# Tuning a minibinder for a putative acetyltransferase

The target is a putative acetyltransferase from Bacillota.

Target sequence: MEIKFEEEQKRAAVYDGGKLIGQCVYEDKGDHWIITTTKVDLAYGGQGLGRKLVDTVASAAREKGARLRATCSYAAKVLTKPGYEDLR

Starting binder: SNEFDFEKYLDLPLEEFIKEYHRHYAEVRARYPPDSPEAKRALEKLLQDTLMLAEDELTDEETLAMAAEAAKDVSPEVRRILMDKFREILARR

Structure prediction before any mutation:
């Protein structure tokens, strides 16, 4: 499986043989980004893909100097964990 | 709307956060006939999110118990299929 940051689509995406099986979508507000969706196909659950997708977006936000916010519950809960303080 | 008001619950321990999330989507699911596309989508979303939230912090046993509670109102055949799938997924991690 392959995780890609797709800046034009404003998402992190995970593929299995070219099939999109999960994504984390954000809106770019300039000084901050807002994660609006984090989804992983149930058949691929339990493999840490949701966290890897959020972390891919977080890494890109750090590189751009942007803060990171979320309107989806999964990402919002993830961002409360240790290791995300610099993005808040 | 049908959105979970997660901000009220962000400070809860993960297990309690998931319980509030489950309560909310049980209410959303109850607005629709049990076998409707809307009820099935709400259950699938709930189970997907439970797996993602639980990955780093809950045991497989705890995760299965929460999934079983979420699926208690579906037909016995559908519940068996979903729980077998959940066990299969958890066995791989």
């Amino acid at each position: 499986m392959e995780i890609k940051f797709e800046e034009e689509q404003k998402r992190a995406a995970v593929y299995d043989g070219g099939k999109l099986i999960g994504q984390c979508v954000y809106e770019d507000k300039g000084d901050h980004w807002i994660i609006t969706t984090t989804k992983v196909d149930l058949a691929y659950g339990g493999q840490g893909l949701g966290r890897k997708l959020v972390d891919t977006v977080a890494s890109a936000a750090r590189e751009k100097g942007a803060r990171l916010r979320a309107t989806c519950s999964y990402a919002a809960k993830v961002l409360t964990k240790p290791g995300y303080e610099d993005l808040r | 709307s049908n959105e979970f008001d997660f901000e009220k619950y962000l400070d809860l321990p993960l297990e309690e956060f998931i319980k509030e999330y489950h309560r909310h989507y049980a209410e959303v699911r109850a607005r629709y006939p049990p076998d409707s596309p809307e009820a099935k989508r709400a259950l699938e979303k709930l189970l997907q999110d439970t797996l993602m939230l639980a990955e780093d912090e809950l045991t497989d046993e705890e995760t299965l118990a929460m999934a079983a509670e979420a699926a208690k109102d579906v037909s016995p055949e559908v519940r068996r299929i979903l729980m077998d799938k959940f066990r299969e997924i958890l066995a791989r991690r």

Every structure and outcome here reflects a computational prediction of the interface rather than a laboratory measurement.

## Trial 1

What happens when the binder changes E to D at position 55, E to S at 57, K to Y at 85 and R to A at 93?

Result: Computed binding goes down sharply. In the parent sequence, E55 hydrogen-bonds to target G48's backbone, E57 forms a salt bridge with target K81, and K85 and R93 meet target A43 and G46. The variant cannot be placed reliably, perhaps because it shortens one acid and removes another.

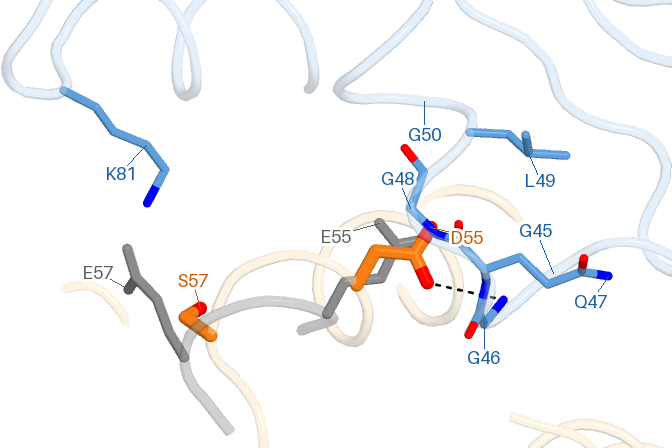
E to D at 55 and E to S at 57 near target G48 and K81, with old side chains gray, new ones orange and target residues blue. Each close-up shows one of several predicted models, with close polar atoms joined by dashes; the text goes by what most predictions agree on, which may be fewer bonds.

## Trial 2

How about L to F at position 10, L to M at 14, F to M at 17 and I to V at 89?

Result: The modelled interface deteriorates badly, leaving no dependable pose. Binder L10, L14 and F17 originally surround target K77, while I89 meets target G45. The replacements are all hydrophobic, so shape probably matters.

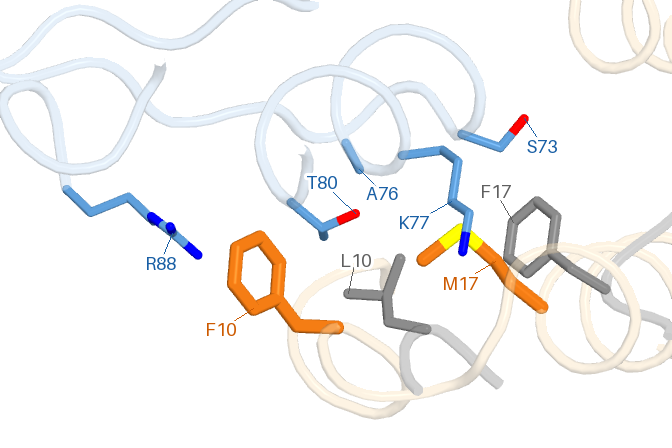
L to F at 10 and F to M at 17, beside target A76, K77 and T80.

## Trial 3

What does Q to N at position 48 do alone?

Result: It is predicted to diminish binding greatly. Q48, in binder helix 2, rests against target L42. Asparagine keeps the amide but is one carbon shorter; with its placement uncertain, contacts cannot explain the loss.

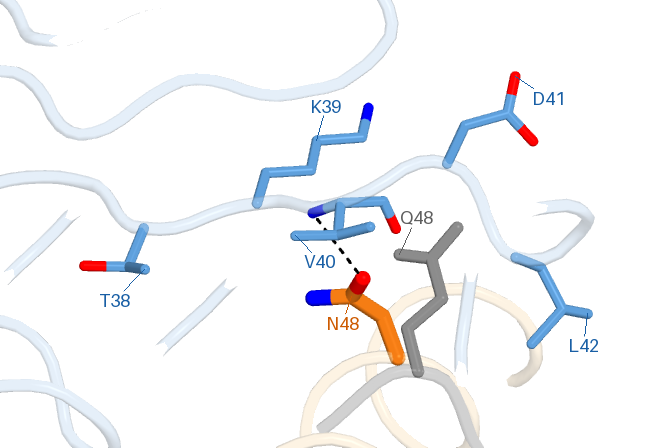
Q to N at 48, near target V40 and L42.

## Trial 4

What follows from F to W at positions 4 and 6, L to H at 53 and I to R at 89?

Result: The variant is far inferior by the score and has no trustworthy pose. Binder F6 originally lies against target T71, C72, S73 and A76, and L53 against target Y74 and K77. Larger rings or added polarity may disrupt this packing.

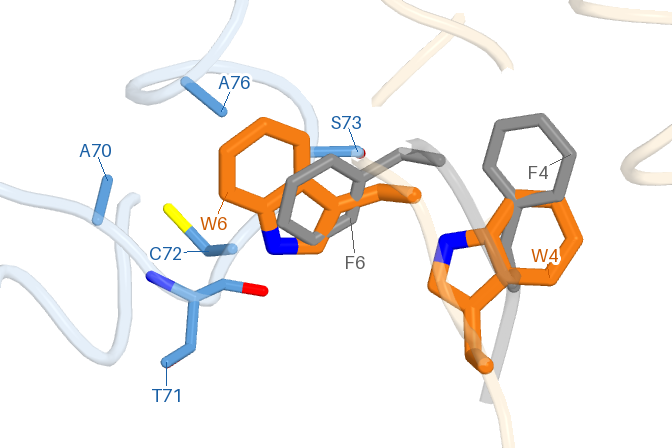
F to W at 4 and 6, near target T71 and S73.

## Trial 5

How does the binder fare with F to Y at position 6, Q to Y at 48, M to T at 52 and E to D at 57?

Result: Computed binding falls steeply, and the pose becomes uncertain. Binder M52 normally nestles among target T38, V40, G50 and Y74. Short, polar threonine may underfill that site, though any of these mutations could contribute.

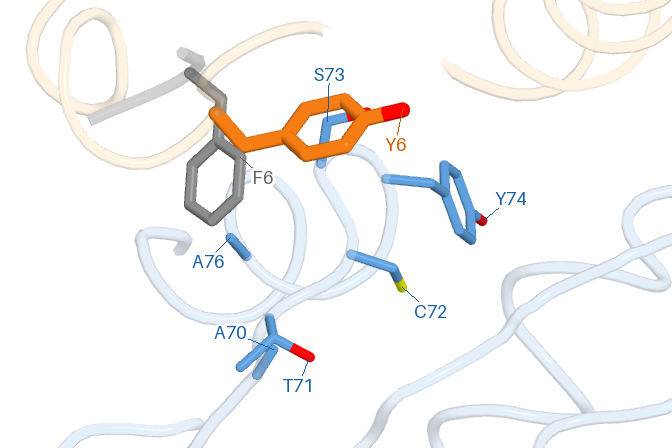
F to Y at 6, overlaid on the parent's pose near target T71 and S73.

## Trial 6

What about M to I at position 52, E to K at 55, I to T at 89 and R to Y at 92?

Result: The set is predicted to be very harmful, and no reliable arrangement emerges. Lysine cannot accept the hydrogen bond binder E55 takes from target G48, and branched isoleucine may fit poorly where flexible M52 sits.

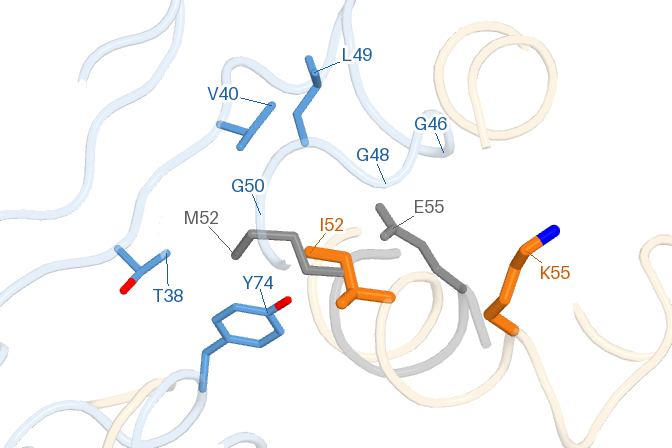
E to K at 55 and M to I at 52, overlaid on the parent's pose near target G48 and Y74.

## Trial 7

What comes of Y to M at position 21?

Result: The modelled interface improves, and this becomes the parent sequence. Both residues, in binder helix 1, only graze target S73, suggesting an indirect effect. Binder D49 gains a hydrogen bond to target S73, binder R92 gains one to target G46's backbone, and binder I89 moves from target G45 to G46.

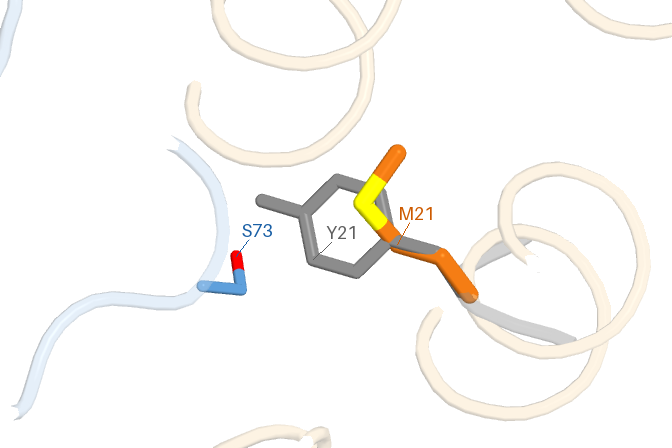
Y to M at 21, beside target S73.

## Trial 8

Does D to E at position 56 make a difference?

Result: Computed binding is essentially unchanged, so the parent sequence stays. The longer acid turns a glancing contact with target R51 into a salt bridge. Losses elsewhere, including binder Q48 against target L42 and binder M52 against target G50, may offset it.

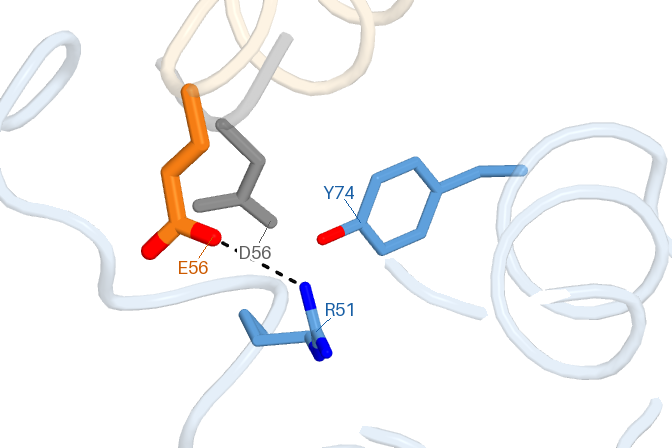
D to E at 56, near target R51 and Y74.

## Trial 9

What happens with L to Q at position 12, L to I at 14, D to V at 56 and R to G at 92?

Result: These mutations are predicted to diminish binding severely, with no convincing pose. Glycine lacks the side chain with which binder R92 reaches target G46 and Q47, and valine removes the charge near target R51. Either could matter.

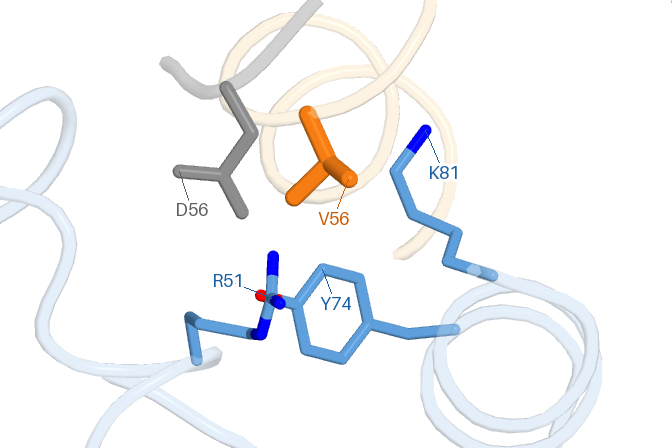
D to V at 56, near target R51, Y74 and K81.

## Trial 10

How does D to E at position 49 compare?

Result: It is far inferior by the score. Binder D49 hydrogen-bonds to target S73, whereas the variant has no dependable placement. Since the charge is unchanged, the extra length probably fits poorly here.

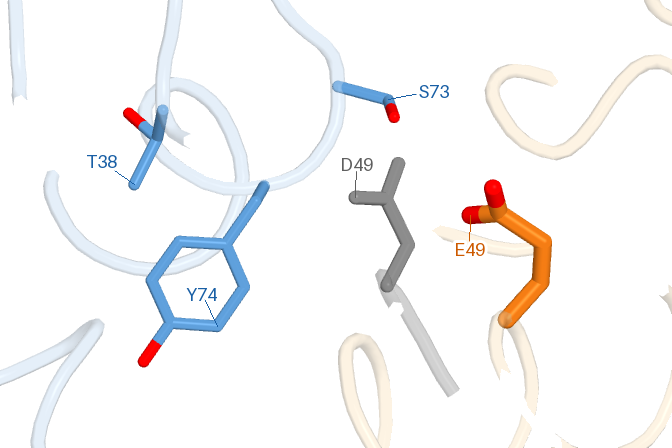
D to E at 49, near target S73 and Y74.

## Trial 11

What about F to L at position 6, L to E at both 12 and 51, and I to T at 89?

Result: Computed binding drops a long way. The binder shifts, taking residue 6 from target T71, C72 and S73 toward L79 and R88. Binder E51 and F4 gain hydrogen bonds to the backbone at target G46 and A70, but binder L10 and residue 12 lose theirs to target K77. The exchange appears unfavorable.

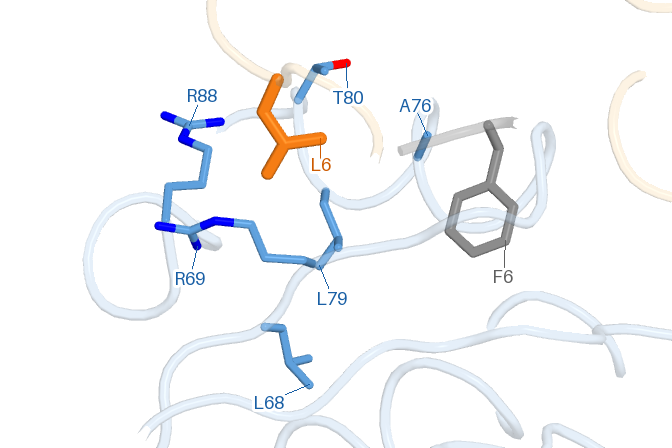
F to L at 6 near target L79 and R88, with the old binder overlaid on the new pose.

## Trial 12

What about F to I at position 6, L to V at 12, L to D at 51 and I to Q at 89?

Result: The combination is predicted to be harmful. The pose shifts again, bringing binder I6 against target R69, L79, T80 and R88. Binder V12 keeps its backbone hydrogen bond to target K77, possibly softening the loss, but binder L10 lets go of that lysine.

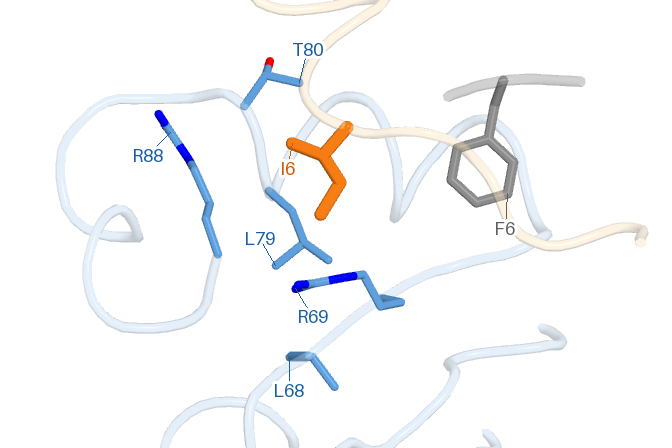
F to I at 6 near target R69 and L79, with the old binder overlaid on the new pose.

## Trial 13

What follows from L to E at position 14, L to I at 47, Q to F at 48 and M to F at 52?

Result: The modelled interface deteriorates greatly, and placement becomes unreliable. Binder L47 and Q48 originally touch target L42. Rigid rings at 48 and 52 may crowd this face of helix 2, although neither is tested alone.

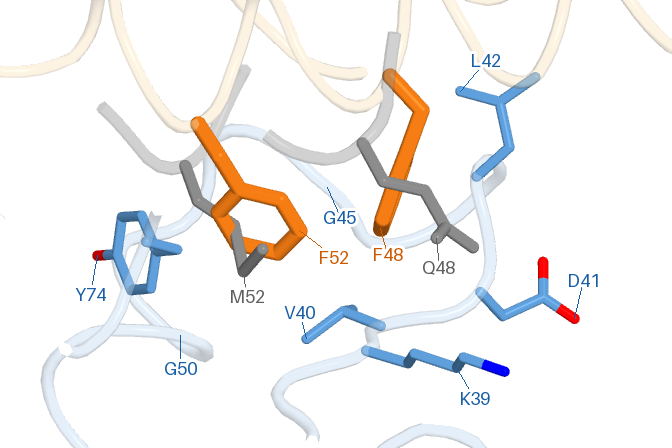
M to F at 52 and Q to F at 48, near target V40, L42 and Y74.

## Trial 14

How does the binder fare with F to P at position 6, E to K at 15, K to D at 45 and T to S at 50?

Result: The set is predicted to boost binding and enters the parent sequence. Binder K45 only brushes target T38, but D45 forms a salt bridge with target K39. So does binder D49, which gives up its bond to target S73. Binder P6 retains target T71, S73 and A76, while positions 15 and 50 make no steady contact. Charge pairing is a plausible cause, but is not isolated.

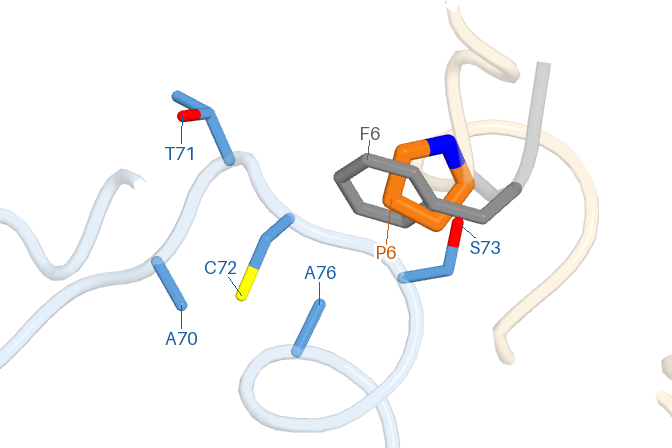
F to P at 6, beside target T71, S73 and A76.

## Trial 15

What comes of Q to M at position 48, L to D at 53, E to S at 55 and E to D at 57?

Result: Computed binding plunges, leaving no credible pose. Methionine cannot reproduce binder Q48's hydrogen bond to target V40's backbone, and aspartate puts charge where binder L53 lies against target Y74 and K77. Shortening positions 55 and 57 may add to the loss.

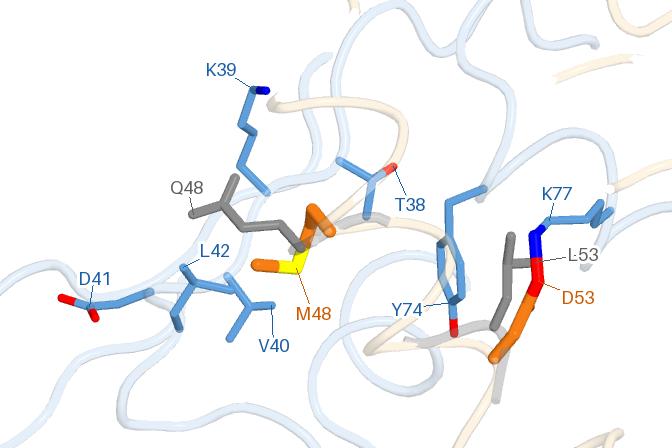
Q to M at 48 and L to D at 53, near target V40, Y74 and K77.

## Trial 16

What happens with H to F at position 22, K to Q at 40, Q to N at 48 and D to E at 56?

Result: The variant is far superior by the score, and all four mutations are kept. Binder N48 hydrogen-bonds to the backbone of target T38 as well as V40, and touches target K39. Binder E56 keeps the salt bridge to target R51 and adds a hydrogen bond to target Y74, while binder D49 loses its bridge to target K39. Positions 22 and 40 have no steady target contact.

Alone in earlier parents, N48 is predicted to be very harmful and E56 merely harmless, so their value seems to depend on the surrounding sequence.

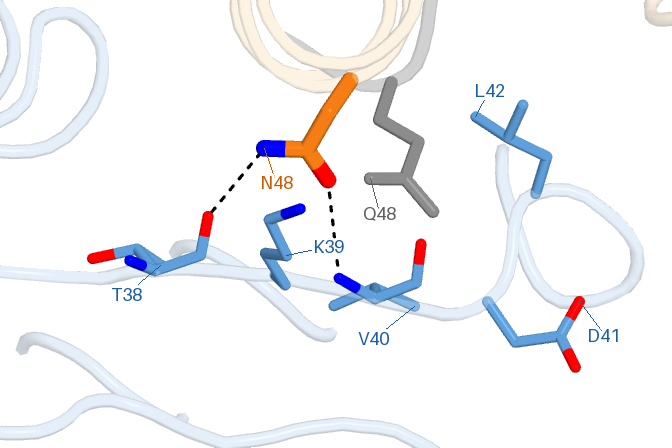
Q to N at 48, beside target T38, K39 and V40.

## What this target wants

The best design overall comes from trial 16: SNEFDPEKYLDLPLKEFIKEMFRHYAEVRARYPPDSPEAQRALEDLLNDSLMLAEEELTDEETLAMAAEAAKDVSPEVRRILMDKFREILARR

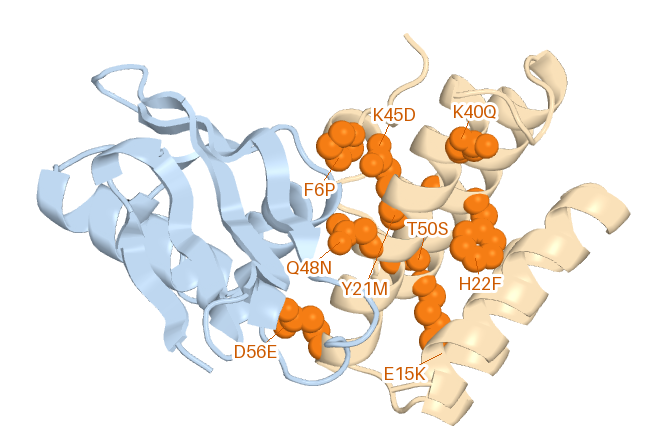
The final complex, with the target pale blue, the binder pale orange and side chains changed from the start as orange spheres.

The predictions favor an interface built around binder helix 2. Flexible, hydrophobic M52 sits against target T38, V40 and Y74, with L53 alongside. Acids at binder positions 45, 56 and 57 pair with target K39, R51 and K81. An amide at 48 and glutamate at 55 hydrogen-bond to the target's backbone. Outside this helix, binder L10, L12 and F17 hold target K77 through packing and backbone hydrogen bonds, and proline or phenylalanine at 6 covers target S73 and A76.

The predictions disfavor lengthening binder D49, as well as combinations that replace M52, L53 or E55 or pull L10 away from target K77. Most of this evidence comes from grouped mutations, and position 48 shows why a mutation is worth reassessing once the parent sequence changes.